The target is phosphoribosylformylglycinamidine synthase from Heliomicrobium, possibly a single domain of it.

Target sequence: MVKAKVIITVKTGFRDPQREALEQRLRKGGEGSNPRAASSPLFTRNGSGLPAAPAIPVVPAGLRTGRYVEFLVDTDDMEAARRQAEEFCRQRLLNEVLEAFTCEIEPLSN

Starting nanobody, numbered sequentially along the chain like the target: QVQLQESGGGLVQPGGSLRLSCAASGTTLSLNVVGWYRQAPGKERELVASINALDHPLYAESVEGRFTISRDNVKNTLYLQMNSLKPEDTAMYYCRDNATGSWGQGTQVTVSS

Nothing here has been tested at the bench; all structures and binding effects are model predictions.

## Mutant 1: positions 52 and 58

The binder's CDR2 takes two changes: N to G at position 52 and L to F at position 58. N52 hydrogen-bonds to the backbone of target L93, while L58 rests against target V10, D16, L98 and E99.

The mutant comes out behind in the prediction, so the starting design remains the incumbent. G52 loses the bond, and F58 trades target D16 for R67. Binder H56 and Y59 also lose their bonds to target D16 and R15. Either change could be responsible.

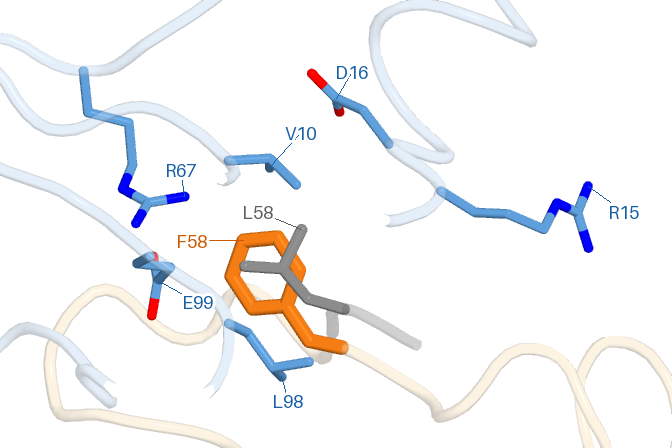
L to F at position 58 near target V10, R67, L98 and E99, with the old side chain gray, the new one orange and target residues blue. Here and below, any dashes link polar atoms that lie close in one sampled model; only those that persist from model to model count as bonds in the text.

## Mutant 2: position 33

The change is V to T at position 33, in CDR1. V33 lies along target residues Q91 to N95 and makes a backbone hydrogen bond with Q91.

Predicted affinity rises, and this mutant becomes the incumbent. T33 keeps the Q91 bond and adds hydrogen bonds to the backbone of target R92, L93 and L94. Threonine has roughly valine's shape, and its hydroxyl probably satisfies backbone groups that a methyl could only cover.

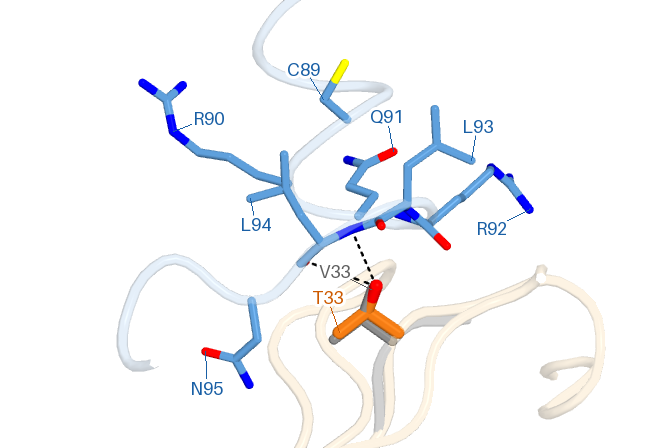
V to T at position 33, beside target Q91 to N95.

## Mutant 3: position 33

Next is T to Y at position 33, replacing the threonine that bonds to the target backbone from Q91 to L94.

The mutant falls far behind in the prediction. The model cannot place the binder reliably, so there are no contacts to read. Tyrosine's ring is probably too bulky to hold a hydroxyl where threonine does.

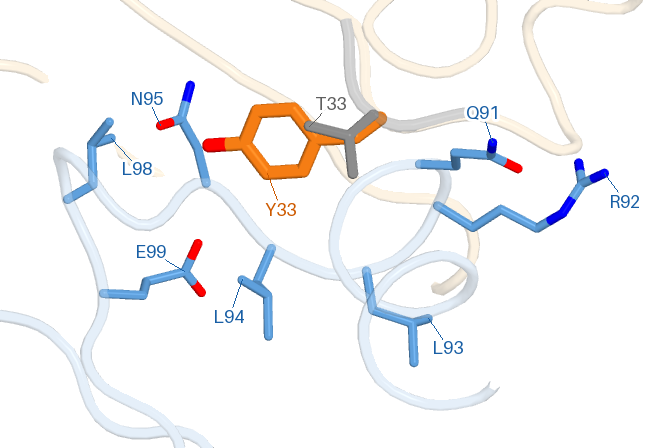
T to Y at position 33, with target Q91 to N95, L98 and E99.

## Mutant 4: position 58

This mutant carries L to G at position 58. The leucine sits against target V10, D16, L98 and E99.

Predicted affinity falls sharply, and no dependable binding arrangement emerges. Glycine presumably leaves hydrophobic V10 and L98 uncovered, and may also loosen CDR2.

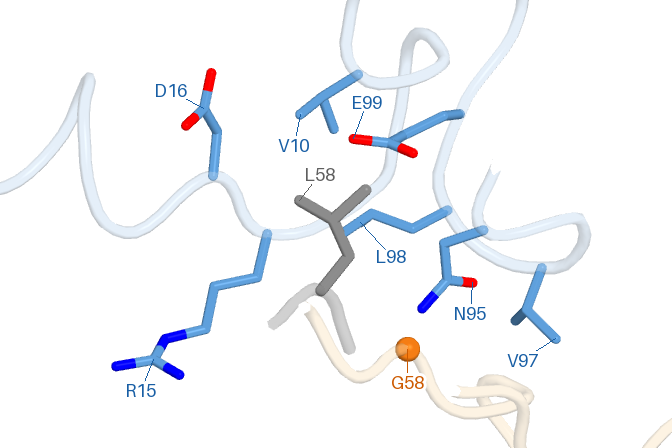
L to G at position 58, near target V10, D16, L98 and E99.

## Mutant 5: positions 33 and 52

T to I at position 33 is paired with N to S at position 52. T33 bonds to the target backbone from Q91 to L94, and N52 to that of L93.

The pair comes out far behind in the prediction, with the binder's placement uncertain. Isoleucine lacks the hydroxyl and adds bulk, a plausible cause, though this mutant alone cannot separate the changes.

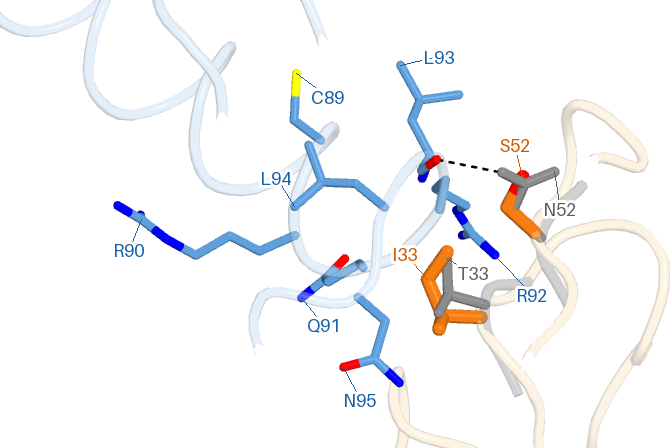
T to I at position 33 and N to S at position 52, around target Q91 to N95.

## Mutant 6: position 31

In CDR1, the change is L to I at position 31. L31 hydrogen-bonds to target R92 through its backbone.

This one comes out ahead in the prediction and takes over as the incumbent. I31 makes the same bond, while binder L54 gains contact with target R67. The local contacts do not explain the gain; a shift in loop shape is one possibility.

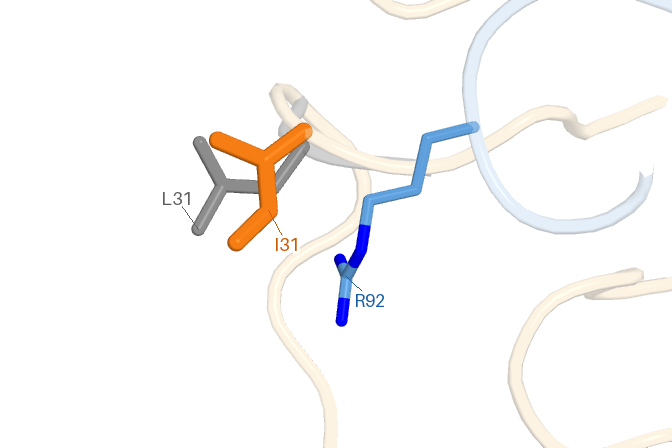
L to I at position 31, next to target R92.

## Mutant 7: positions 52 and 56

CDR2 receives N to S at position 52 and H to Q at position 56. N52 bonds to the backbone of target L93; H56 bonds to target D16 and touches Q18 and R67.

Predicted affinity rises, and both changes enter the incumbent. S52 preserves the L93 bond, whereas Q56 only grazes the target. Binder L54 now reaches target V69, and framework E64 forms a salt bridge with target R15, while binder Y59 loses its backbone bond to R15.

CDR2 may be settling into a better position, but neither change can be credited alone. Serine's tolerance here suggests that I33 was the main problem in mutant 5.

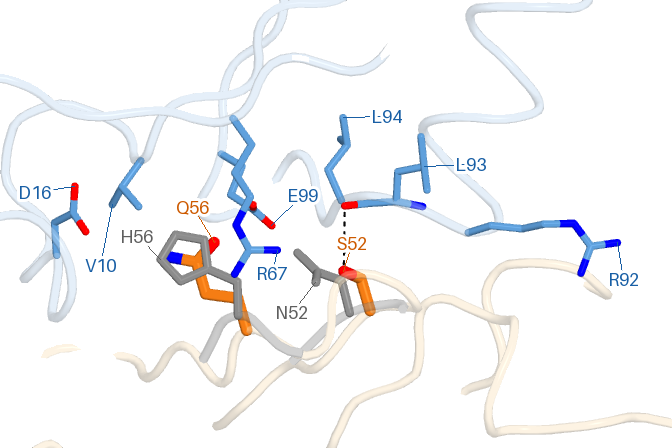
N to S at position 52 and H to Q at position 56, with target V10, D16, R67 and L93.

## Mutant 8: positions 52 and 56

The changes are S to A at position 52 and Q to H at position 56. S52 bonds to the backbone of target L93, and Q56 brushes target V10, D16, Q18 and R67.

Predicted affinity falls. A52 touches L93 without bonding to it. H56 bonds to target D16 and Q18, but binder L54 loses its bond to target R67 and its contact with V69 and L93. The losses at 52 and 54 may outweigh what histidine adds.

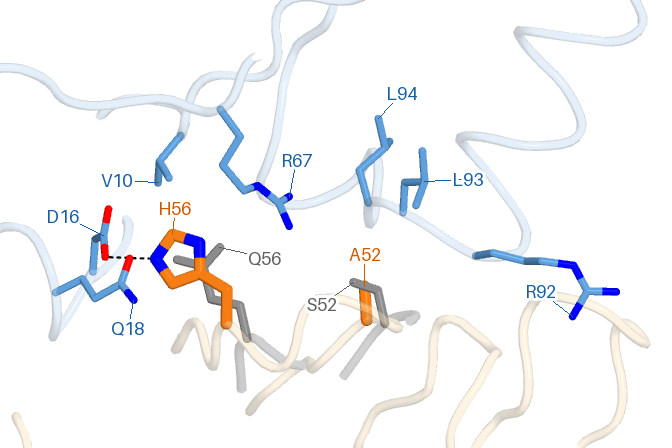
S to A at position 52 and Q to H at position 56, with target D16, Q18, R67 and L93.

## Mutant 9: position 33

Here the change is T to W at position 33, where threonine bonds to the target backbone and nestles against R92, L94 and N95.

The prediction puts this mutant far behind. W33 makes backbone bonds with target Q91 and R92, but the bonds to L93 and L94 disappear. Binder Y37 and S50 lose their bonds to target N95, and binder L47 leaves target V97. The large ring probably pushes these neighbours out of position.

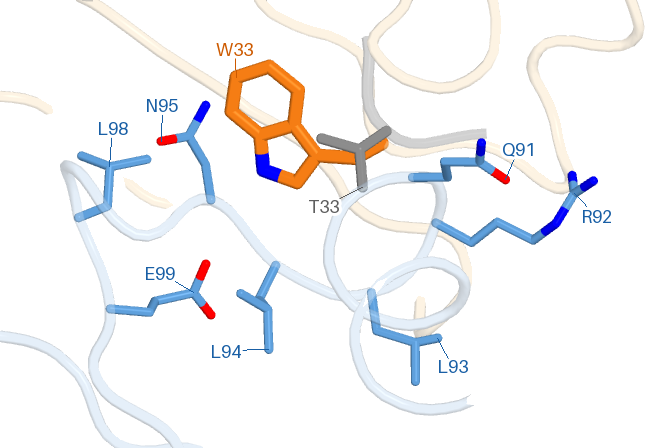
T to W at position 33, with target Q91 to N95.

## Mutant 10: position 53

This mutant has A to F at position 53, in CDR2. A53 makes a backbone-to-backbone hydrogen bond with target R92.

It comes out behind in the prediction. F53 retains the bond and adds contact with target L93, so the contacts give no clear reason for the drop.

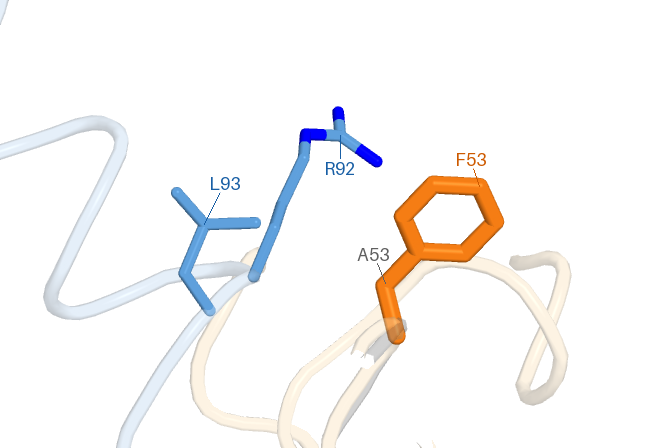
A to F at position 53, beside target R92 and L93.

## Mutant 11: position 54

The change is L to S at position 54, in CDR2. L54 lies against target R67, V69 and L93, and its backbone bonds to R67.

Predicted affinity falls steeply. S54 keeps only a faint contact with R67. A small polar side chain probably cannot cover the hydrophobic patch formed by V69 and L93.

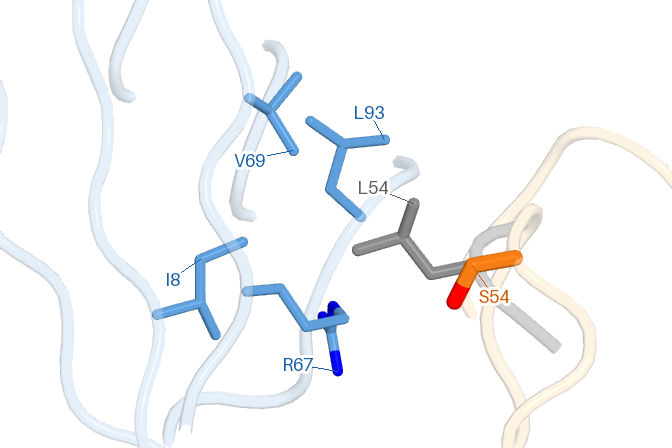
L to S at position 54, facing target I8, R67, V69 and L93.

## Mutant 12: position 59

Y to F at position 59 removes a hydroxyl from CDR2. In the incumbent, Y59 only skims target F14 and L98.

The mutant comes out level in the prediction, and the incumbent stays. F59 makes the same light contacts, suggesting that the hydroxyl contributes little.

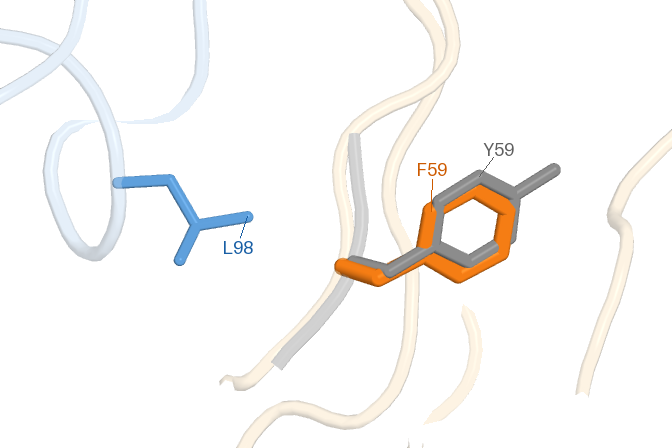
Y to F at position 59, near target L98.

## Mutant 13: positions 50 and 52

S to Q at position 50 comes with S to D at position 52. These CDR2 serines hydrogen-bond to target N95 and the backbone of target L93, respectively.

Predicted affinity falls a long way, and the model finds no convincing complex. Glutamine may crowd N95, or aspartate may bring an unpaired charge against L93; the effects cannot be separated.

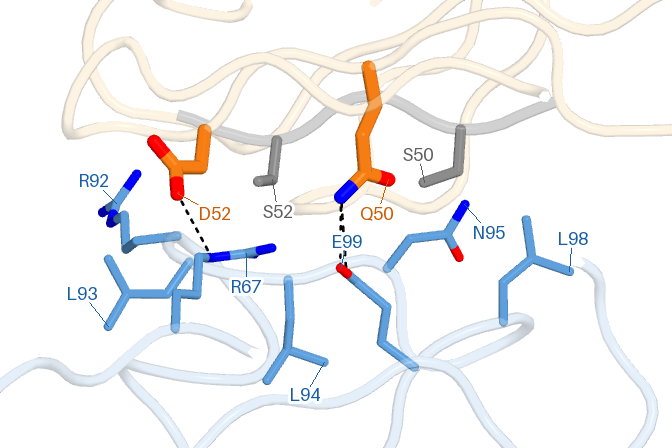
S to Q at position 50 and S to D at position 52, with target L93, L94 and N95.

## Mutant 14: position 59

The change is Y to M at position 59, replacing the ring that lightly contacts target F14 and L98.

Predicted affinity holds roughly steady, and tyrosine is kept. M59 just reaches L98, so the aromatic ring also appears dispensable.

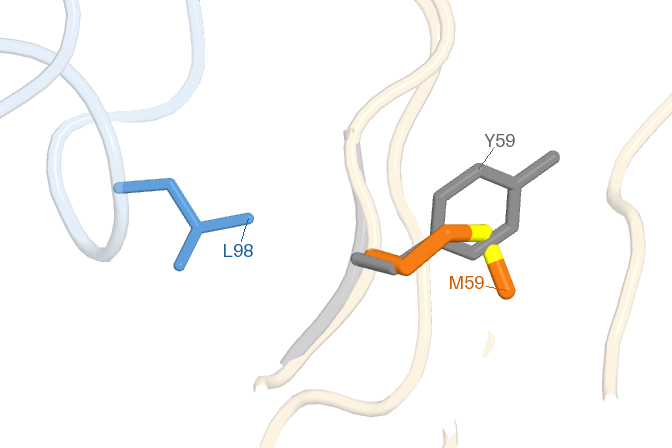
Y to M at position 59, near target L98.

## Mutant 15: position 32

In CDR1, the change is N to A at position 32. N32 hydrogen-bonds to target R92.

The prediction shows about a tie, leaving the incumbent in place. A32 only grazes target Q91 and R92, and binder A99 loses contact with Q91. The lost bond seems to be worth little, perhaps because water can replace it.

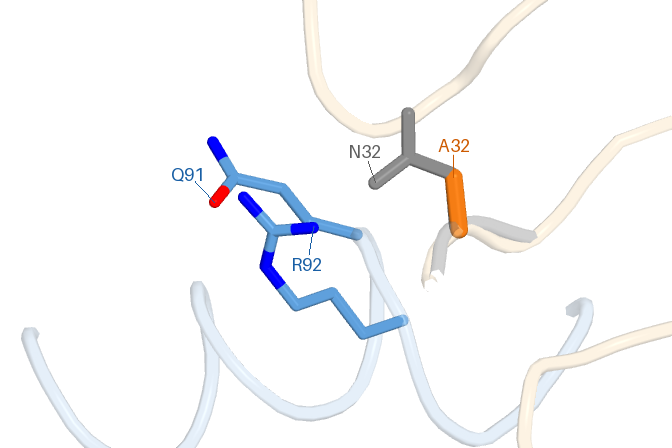
N to A at position 32, beside target Q91 and R92.

## Mutant 16: positions 33 and 99

T to N at position 33 is combined with A to S at position 99, in CDR3. T33 bonds to the target backbone from Q91 to L94, and A99 touches target Q91.

The mutant comes out far behind in the prediction. N33 bonds to the backbone of target R90, Q91 and L94, but no longer R92 or L93. S99 gains a bond to the Q91 backbone, while binder S50 loses its bond to target N95. Asparagine's different shape may disrupt the network, though S99 could share the blame.

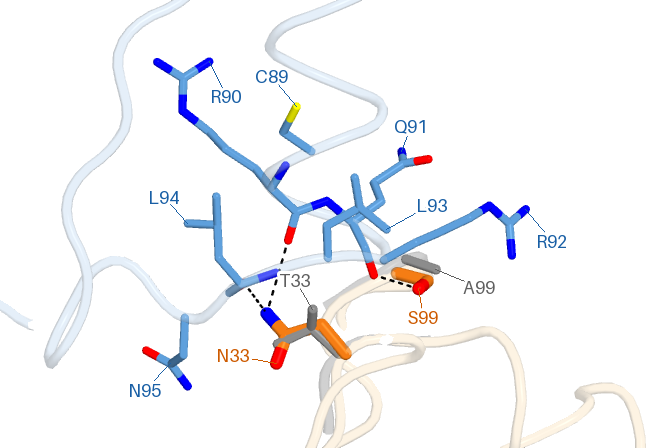
T to N at position 33 and A to S at position 99, with target R90 to N95.

## What the predictions favor

The best design is mutant 7, far ahead of the start in the prediction. It carries L to I at position 31, V to T at position 33, N to S at position 52 and H to Q at position 56.

Final sequence: QVQLQESGGGLVQPGGSLRLSCAASGTTLSINTVGWYRQAPGKERELVASISALDQPLYAESVEGRFTISRDNVKNTLYLQMNSLKPEDTAMYYCRDNATGSWGQGTQVTVSS

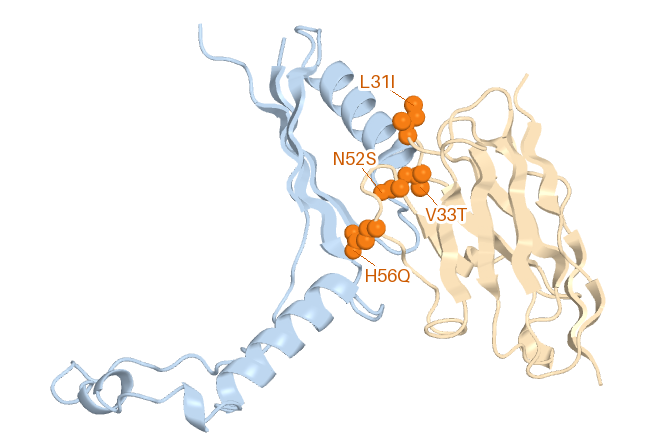
The final complex, with the target pale blue, the binder pale orange and side chains that differ from the start as orange spheres.

The predictions favor small polar side chains facing the target's Q91 to N95 stretch. Binder T33 is central, bonding along the backbone, while S52 bonds to target L93, and S50 and Y37 to target N95. Around this core they favor leucines: binder L54 against target R67, V69 and L93, and binder L58 against target V10, L98 and E99. Framework L47 and E64 also contact the target, but are not varied.

Isoleucine is preferred to leucine at binder position 31, and Q56 does well alongside S52. Positions 32 and 59 tolerate the changes tried. The predictions disfavor anything tried at 33 that is larger than threonine or valine, phenylalanine at 53, the Q50 and D52 pair, and removing the hydrophobic side chain at 54 or 58.